User: The target is a lysozyme inhibitor LprI-like N-terminal domain-containing protein from Pseudomonadaceae.

Target sequence: MSVKFSQLLKEAEQEPGSEGKEALKNLKEAKLHWEEFRRTFCLSMSETYGSEWESANESDCRERLTKSFTSDMNHYGY

Starting antibody Fv, with heavy (HC) and light (LC) chains each numbered sequentially: VH: QVQLVQSGAEVKKPGASVKVSCKAFGYTRTDKDIHWVRQAPGQGLEWVGWIDPKYGDTRYAQKFQGRVTMTRDTSISTAYMELSRLRSDDTAVYYCARPNDSSPLALGSWGQGTMVTVSS VL: DIQMTQSPSSVSASVGDRVTIACQASQYLTDFVNWYQQRPGKAPQLLIYADDKLESGVPSRFSGSGSGTDFTLTINSLQPEDFATYYCQQADVDYSTFGGGTKLEIK

Backbone model:
């Protein structure tokens, strides 16, 4: 997933003028918000299933969301 | 304006544990993570981890995994960091900090620091 | 693991000078960079967040810039109270890395 964001950021950095700089900042913001969403969503999932499975469920949830997002980025040619 | 006040200096022997507290005063948002950062004498800053005081969720730097435990007591607006199996290279000032209102990872408010000395 | 290398490790300058402190990441950053000031015997204080945004209460003579692997903190018209050590930081939700620091001494 970080490889895909790096590719997008490098493309934005190559854009001339202020549009490239703003796109780069927007991509960094989007990544941060996506990571916060992933954290909160997966925490909610782990609380639903109790303590025995809590850590495994959160880790699995993070992995599945990351794979899903990466798959979508590859679909659009990123 | 948020103020973070930490517990006092600690002197410990190798193998012991230390628990540092960080109490928030003033108008405090409980949805902000509390970060812990340490600084060995004459050295730079080192991130230890964070705790979400609302839910108790944590993240620890890999270096500290298995030795650090972060907890909180929301009724008294206090976060705790406990470091076990202390070594001499754990001697440092331990800071708590919280993000500013604009960025979840930019540490805008800091406690005064707690010196932890580990010596034989 | 991302390493943040600051340069110079120390710098001497006169009041009124323009000082630039560099921070280089070991790989292309997808995270924001923040900058902190630490006066002797005090806790760090946030100066710049999100690469180039000024924290509330910080004088406008401080500015941040950069992208990718190269980031800078600039102090325009250096003042006596700017004598301190400066740290860069990159952070994501899972970990954070600070630079080694730059000690600014006023001549």
């Amino acid at each position: 997933m970080s490889v895909k964001f790096s590719q997008l950021l490098k493309e934005a950095e190559q854009e001339p003028g202020s549009e490239g700089k703003e796109a780069l900042k927007n991509l960094k913001e989007a990544k941060l918000h996506w990571e916060e969403f992933r954290r909160t969503f997966c925490l909610s999932m782990s609380e639903t299933y109790g303590s025995e499975w809590e850590s495994a469920n959160e880790s699995d949830c993070r992995e599945r969301l990351t794979k899903s997002f990466t798959s979508d980025m590859n679909h659009y040619g990123y | 304006q948020v103020q973070l006040v930490q517990s006092g200096a600690e002197v410990k022997k190798p193998g012991a544990s230390v628990k540092v507290s960080c109490k928030a005063f003033g108008y405090t948002r409980t949805d902000k993570d509390i970060h812990w950062v340490r600084q060995a004498p004459g050295q730079g800053l080192e991130w230890v981890g964070w705790i979400d005081p609302k839910y108790g969720d944590t993240r620890y730097a890999q270096k500290f995994q298995g030795r650090v435990t972060m907890t909180r007591d929301t009724s008294i607006s206090t976060a705790y960091m406990e470091l076990s199996r202390l070594r001499s290279d754990d001697t440092a000032v331990y800071y708590c900090a919280r993000p500013n209102d604009s960025s979840p990872l930019a540490l805008g408010s800091w406690g005064q620091g707690t010196m932890v000395t580990v010596s034989s | 693991d991302i390493q943040m290398t600051q340069s110079p490790s120390s710098v001497s300058a006169s009041v009124g000078d323009r000082v630039t402190i560099a921070c280089q990441a070991s790989q292309y950053l997808t995270d924001f960079v923040n900058w902190y000031q630490q006066r002797p015997g005090k806790a760090p204080q946030l100066l710049i967040y999100a690469d180039d945004k000024l924290e509330s209460g910080v004088p406008s003579r401080f500015s941040g810039s950069g992208s990718g692997t190269d980031f800078t903190l600039t102090i325009n018209s250096l003042q006596p109270e700017d004598f301190a050590t400066y740290y860069c930081q990159q952070a994501d939700v899972d970990y954070s890395t600070f630079g080694g620091g730059t000690k600014l001494e006023i001549k």

Every structure and effect on binding here is a computed prediction, not a measurement.

What happens with D to Y at position 33 in HC CDR1, plus D to Q at position 51 in LC CDR2?

Advisor: This candidate is a predicted loss, so the starting design remains the reference. HC D33 and LC D51 form salt bridges with target R39 and K28, respectively. Removing both charges probably costs those pairings, though the candidate cannot be placed reliably on the target.

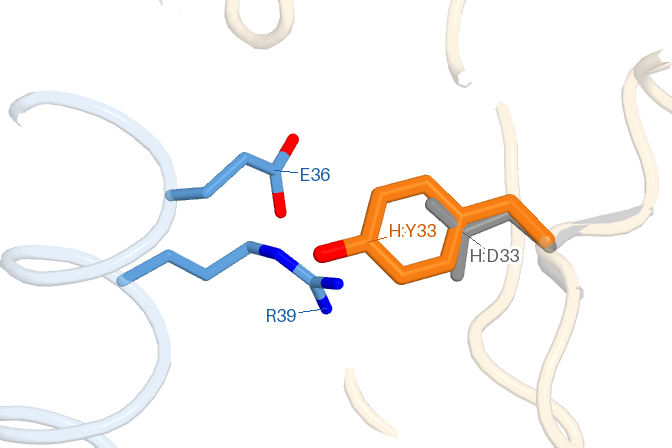
HC D to Y at position 33 is overlaid on the reference pose near target E36 and R39, with the old side chain gray, the new orange and target residues blue. Throughout, dashed lines are the polar contacts of just the one model drawn; the text counts only contacts that most of the models share.

User: What about D to G at position 57 in HC CDR2, with Y to F at position 28 in LC CDR1?

Advisor: Predicted binding is about level, and the reference stays. HC G57 gives up a salt bridge to target R39, but also removes an acid near target E58. LC F28 loses the tyrosine's hydrogen bonds yet still lies against target L9, K10 and E13, suggesting that the ring matters more than the hydroxyl.

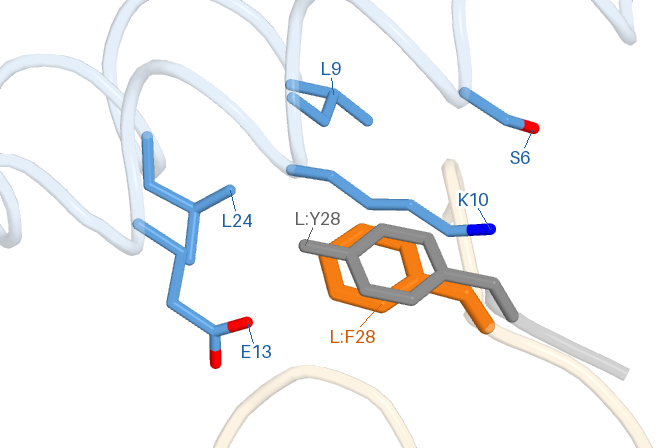
LC Y to F at position 28 is shown with target L9, K10, E13 and L24.

User: And Y to L at position 28 with D to E at position 31, both in LC CDR1?

Advisor: The result is a predicted loss. In the reference, LC Y28 covers target S6, L9, K10 and E13, while LC D31 pairs with target K31. Losing the ring or lengthening the acid could spoil that fit, but the new contacts are uncertain.

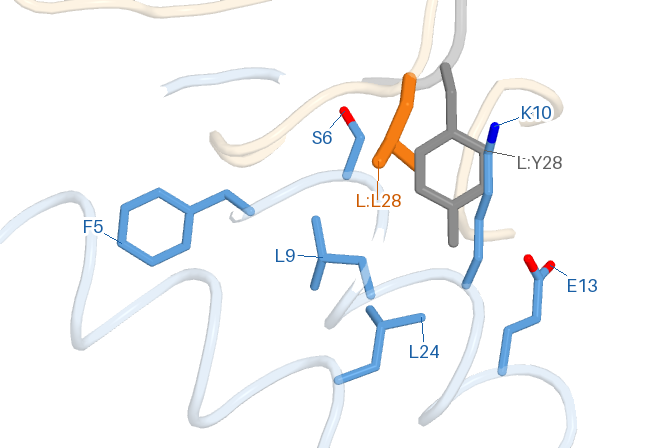
LC Y to L at position 28 is overlaid on the reference pose near target L9, K10 and E13.

User: How about D to K at HC position 57, with F to Y at position 32 in LC CDR1?

Advisor: Together they give a predicted loss, with no dependable bound arrangement. Lysine puts a positive charge where HC D57 pairs with target R39, which may cause repulsion. LC F32 rests against target K28 and E29, where an added hydroxyl might fit poorly.

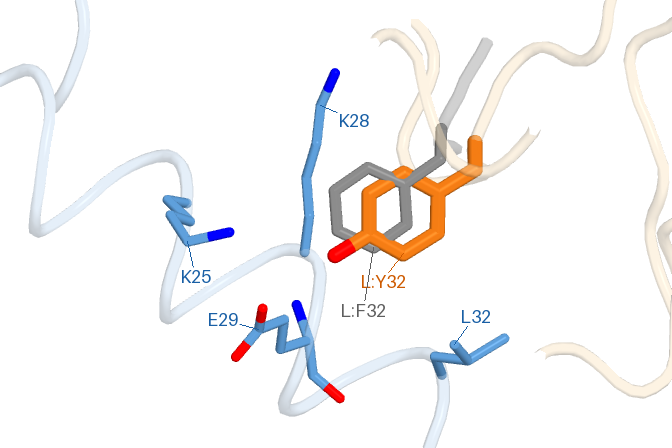
LC F to Y at position 32 appears with target K25, K28, E29 and L32.

User: What do Y to D at position 28 and T to E at position 30 do in LC CDR1?

Advisor: They bring a predicted loss. LC Y28 and T30 both contact target S6 and L9, and LC T30 also reaches target F5 and K31. Two acids with no ring may suit this partly hydrophobic patch poorly, although the candidate's placement is unresolved.

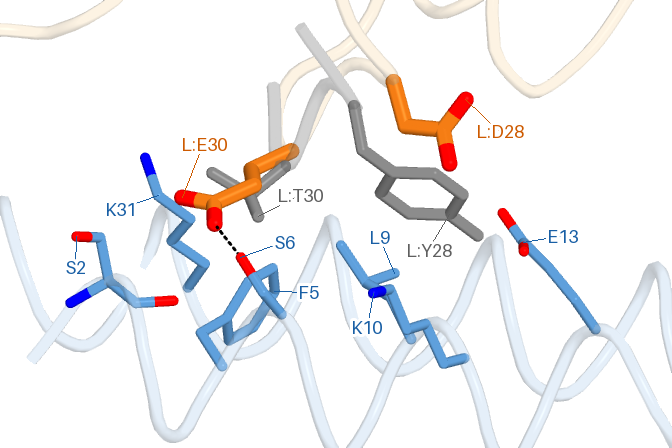
LC Y to D at position 28 and T to E at position 30 appear near target F5, L9, E13 and K31.

User: What about P to L at position 104 in HC CDR3, with K to E at position 53 in LC CDR2?

Advisor: This is a predicted gain, and both changes enter the reference. HC L104 keeps proline's contact with target L32 and extends to E36. LC K53 has no consistent partner, whereas LC E53 forms a salt bridge with target K25. Broader packing and better charge matching may both contribute.

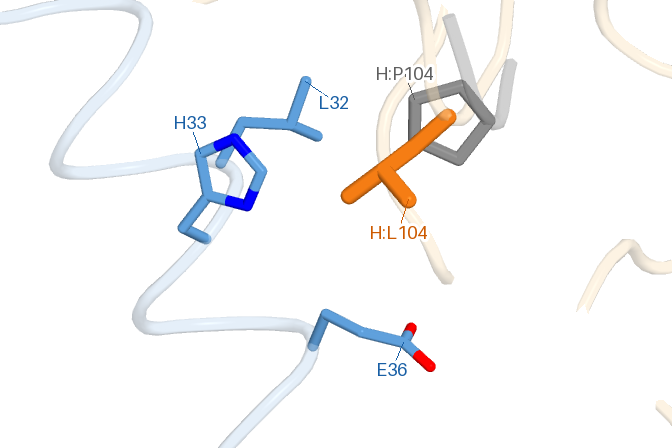
HC P to L at position 104 is shown beside target L32, H33 and E36.

User: And D to L at position 52 with D to G at position 57, both in HC CDR2?

Advisor: A large predicted gain makes this the new reference. Both salt bridges from these positions to target R39 disappear, and the replacements only graze the target. Meanwhile, HC Y55 adds contacts with target T40 and S44, and LC F32 with target L32.

With HC D33 already serving target R39, the extra acids may cost more to strip of water than they return. The glycine also appears in an earlier level candidate, so neither change is isolated.

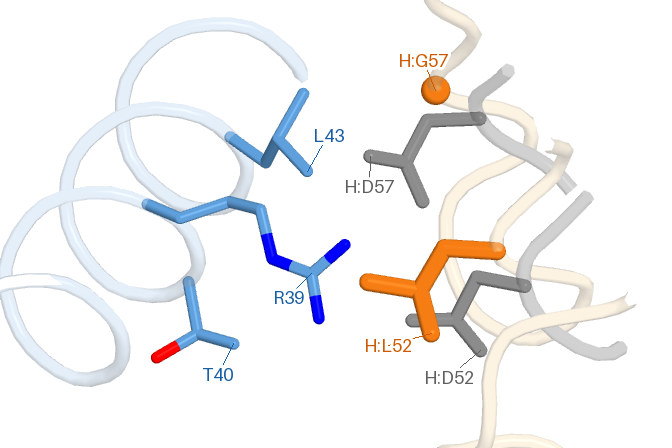
HC D to L at position 52 and D to G at position 57 appear with target R39, T40 and L43.

User: What follows from T to Q at LC position 30, plus D to L at position 94 in LC CDR3?

Advisor: A large predicted loss follows. LC L94 still touches target R62 but cannot form the aspartate's salt bridge, and LC Q30 trades threonine's packing around target F5 and L9 for K4. The binder shifts, also separating HC R59 from target E58, which suggests these charge pairs help orient it.

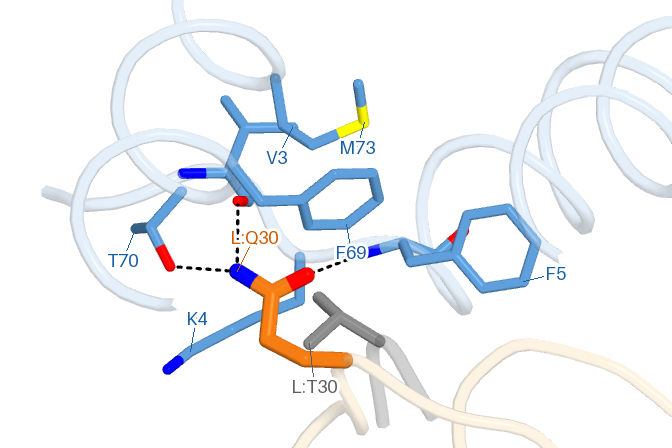
LC T to Q at position 30 is shown near target K4 and F5, with the old binder overlaid on the new pose.

User: How do Y to N at LC position 28 and T to H at LC position 30 fare?

Advisor: They produce a large predicted loss. LC N28 meets target K4 instead of L9, K10 and E13, while LC H30 only brushes target K31, losing threonine's hydrogen bond. The binder moves again, consistent with this loop acting as an anchor.

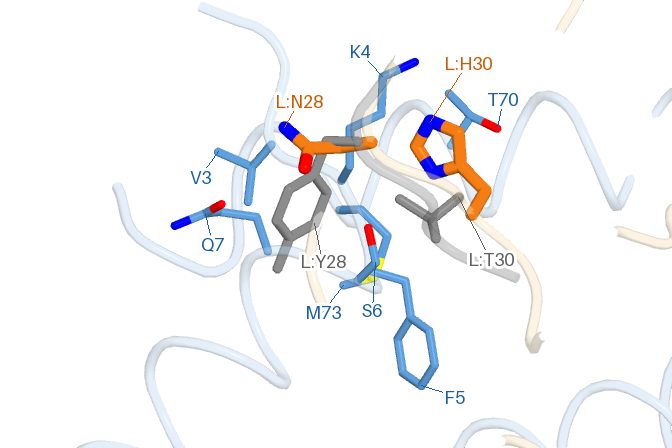
LC Y to N at position 28 and T to H at position 30 appear near target V3, K4 and T70, with the old binder overlaid on the new pose.

User: What about L to M at position 105 in HC CDR3, with L to Q at position 29 in LC CDR1?

Advisor: The predicted loss is large, and no reliable placement emerges. In the reference, HC L105 rests on target L32, while LC L29 hardly reaches the target. These contacts explain little, though LC L29 may support its loop from within.

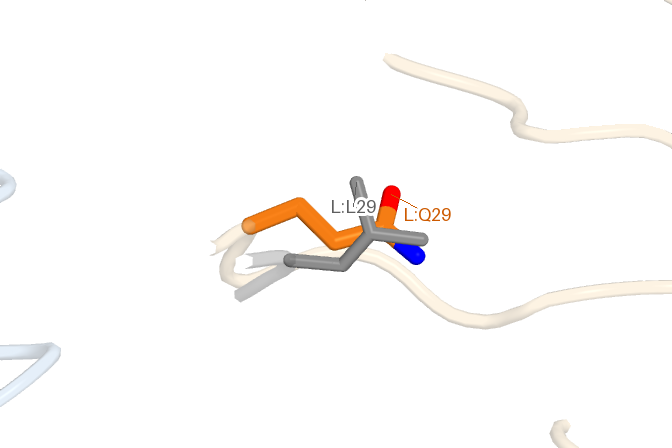
LC L to Q at position 29 is overlaid on the reference pose, with no target residue close enough to draw.

User: And L to Y at HC position 52 with D to W at LC position 51?

Advisor: That pair is a large predicted loss. HC Y52 presses more closely than leucine against target R39, T40 and L43, and LC W51 lies against target L24, K25 and K28. However, LC D51's salt bridge to target K28 disappears, as does HC Y55's contact with target T40. Added bulk apparently fails to compensate.

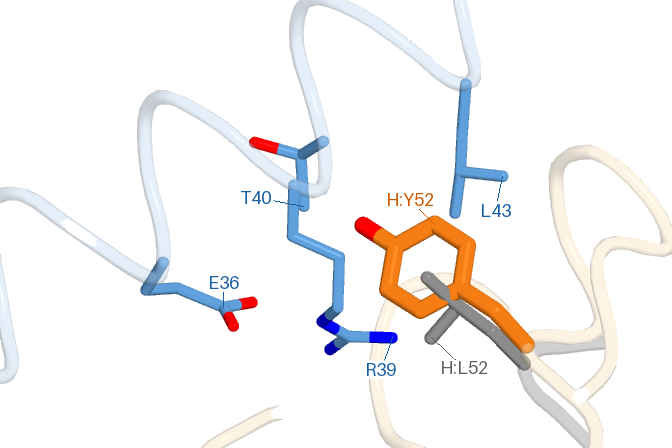
HC L to Y at position 52 is shown with target R39, T40 and L43.

User: What happens with L to V at HC position 105 and T to D at LC position 30?

Advisor: The candidate shows a predicted gain and becomes the reference. LC D30 forms a salt bridge with target K31, where threonine offers a hydrogen bond, and contacts target M1 and F5. HC V105 draws back from target L32. The new charge pair is a plausible cause, but the two changes are not separated.

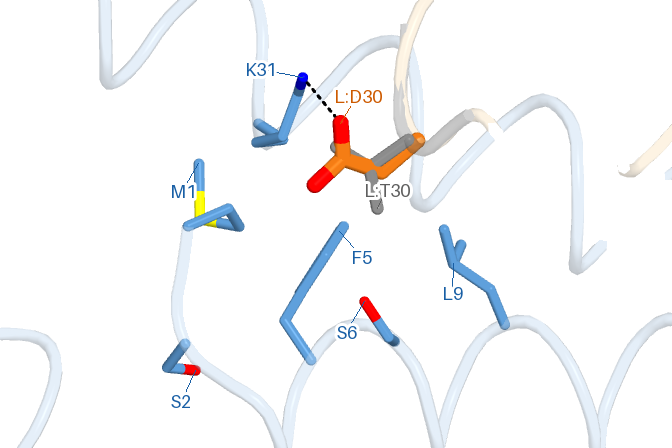
LC T to D at position 30 appears beside target M1, F5 and K31.

User: How about V to Y at HC position 105, with V to D at position 93 in LC CDR3?

Advisor: Here there is a large predicted loss. LC V93 nestles against target L32, E35, E36 and R39, whereas LC D93 forms salt bridges with target R39 and R62. HC Y105 makes only glancing contact. The binder shifts, pulling HC Y55 off target L43 and S44, and HC L104 off target L32. That lost packing probably outweighs the new bridges.

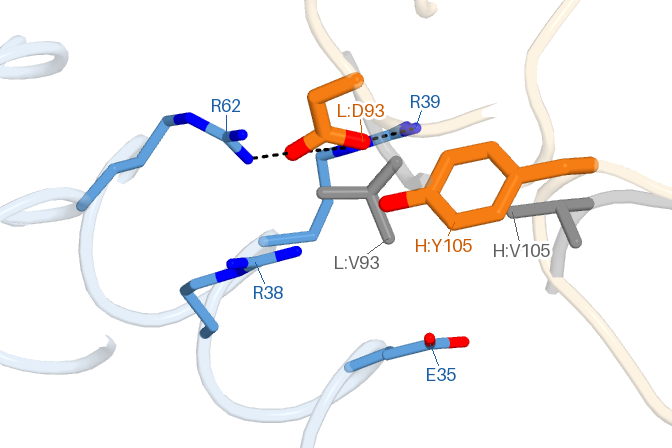
LC V to D at position 93 and HC V to Y at position 105 appear near target E35, R38, R39 and R62, with the old binder overlaid on the new pose.

User: What do G to R at HC position 57 and Y to R at LC position 28 give?

Advisor: They give a predicted loss. HC R57 gains a salt bridge with target E58, and LC R28 with target E13. Yet the tyrosine's packing against target L9 disappears, and LC D30 loses contact with target M1 and F5 and its backbone hydrogen bond to K31. Disturbing this loop may cancel any electrostatic benefit.

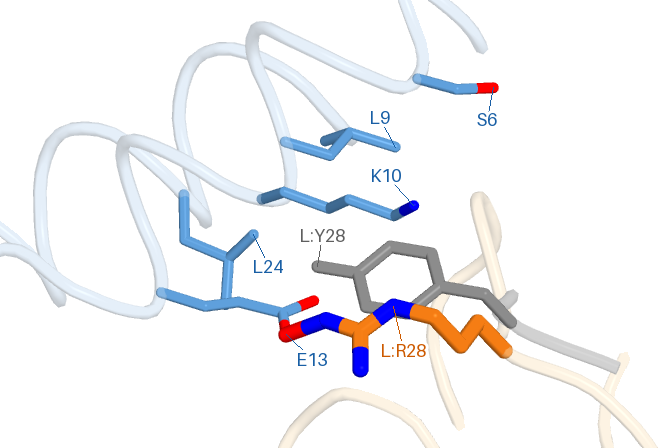
LC Y to R at position 28 is shown with target L9, K10 and E13.

User: And W to Y at position 50 in HC CDR2, with L to I at HC position 104?

Advisor: The outcome is a predicted loss. HC Y50 retains tryptophan's contact with target R39 and adds a hydrogen bond, while HC I104 meets target L32, H33 and E36 just as leucine does. The contacts do not explain the decline.

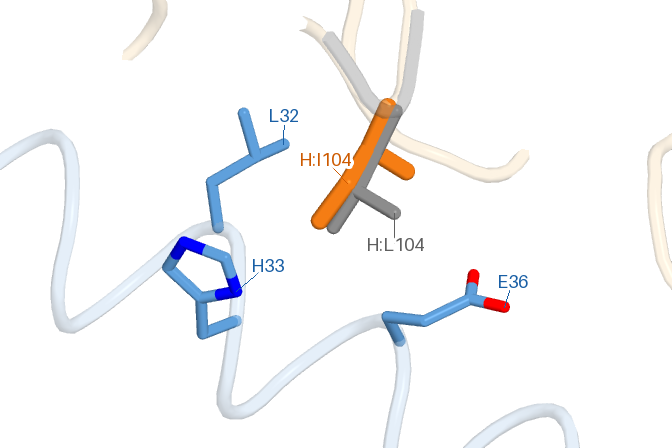
HC L to I at position 104 appears with target L32, H33 and E36.

User: What about Y to F at position 55 in HC CDR2, with V to T at HC position 105?

Advisor: This candidate registers a predicted loss. HC F55 keeps contact with target L43 and S44 and adds E47, and HC T105 engages target L32 more than valine does. LC D30 loses target M1, but the contacts offer no clear cause.

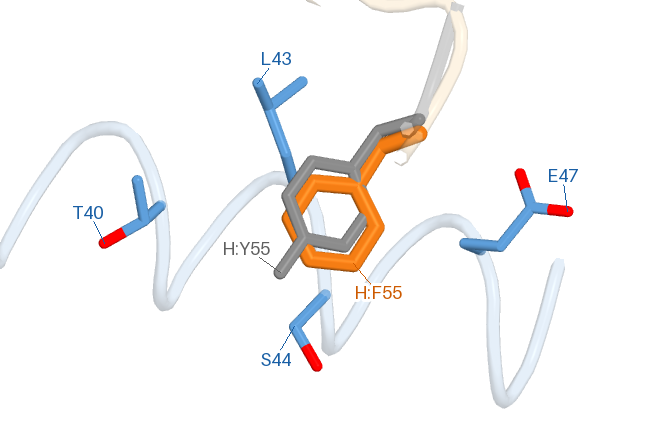
HC Y to F at position 55 is shown beside target L43, S44 and E47.

User: And F to E at LC position 32, with A to D at position 50 in LC CDR2?

Advisor: A large predicted loss results, with the bound arrangement uncertain. LC F32 spans target K25, K28, E29 and L32, while LC A50 just skims target K25. Despite the nearby lysines, removing the ring and crowding acids near target E29 may be unfavorable.

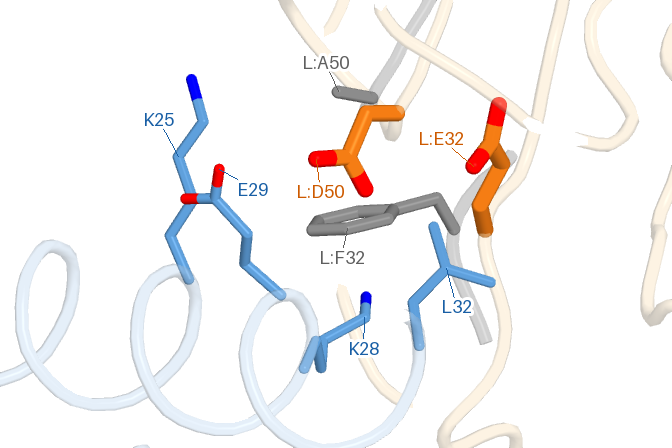
LC F to E at position 32 and A to D at position 50 are overlaid on the reference pose near target K25, K28, E29 and L32.

User: Which design ranks best overall, and what does this target want from a binder?

Advisor: The best is the current reference: VH: QVQLVQSGAEVKKPGASVKVSCKAFGYTRTDKDIHWVRQAPGQGLEWVGWILPKYGGTRYAQKFQGRVTMTRDTSISTAYMELSRLRSDDTAVYYCARPNDSSLVALGSWGQGTMVTVSS VL: DIQMTQSPSSVSASVGDRVTIACQASQYLDDFVNWYQQRPGKAPQLLIYADDELESGVPSRFSGSGSGTDFTLTINSLQPEDFATYYCQQADVDYSTFGGGTKLEIK

It carries HC L52, G57, L104 and V105 with LC D30 and E53, for a large predicted gain over the start and a confidently modelled interface.

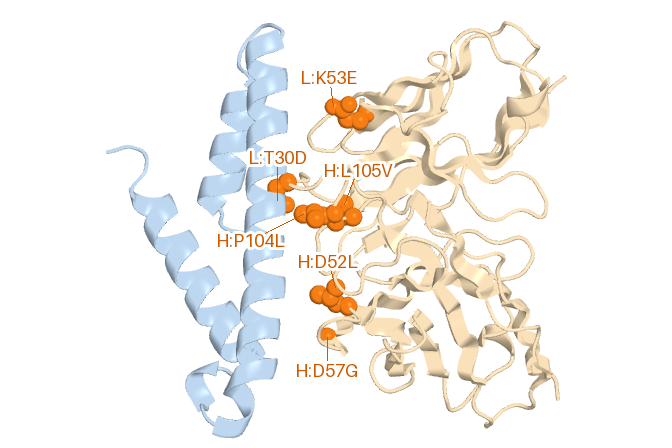
The final complex shows the target in pale blue and the binder in pale orange, with side chains that differ from the start as orange spheres.

The predictions favor acids facing the target's basic residues: LC D30 and D31 at target K31, LC D51 at target K28, LC D52 and E53 at target K25, LC D94 at target R38 and R62, and HC D33 at target R39. HC R59 supplies the opposite pairing with target E58.

They also favor aromatic rings against the target's helices: LC Y28 on target L9 and K10, LC F32 along the face from target K25 to L32, HC W50 on target R39, and HC Y55 on target L43 and S44. Aliphatic HC L104 and LC V93 cover target L32 and E36, while uncharged HC L52, G57 and V105 make little contact.

Because changes come in pairs, individual preferences remain inferences. The predictions argue against removing the rings at LC 28 and 32, dropping the acids at HC 33, LC 51 or LC 94, placing a positive charge at HC 57, or gaining salt bridges at the expense of established packing.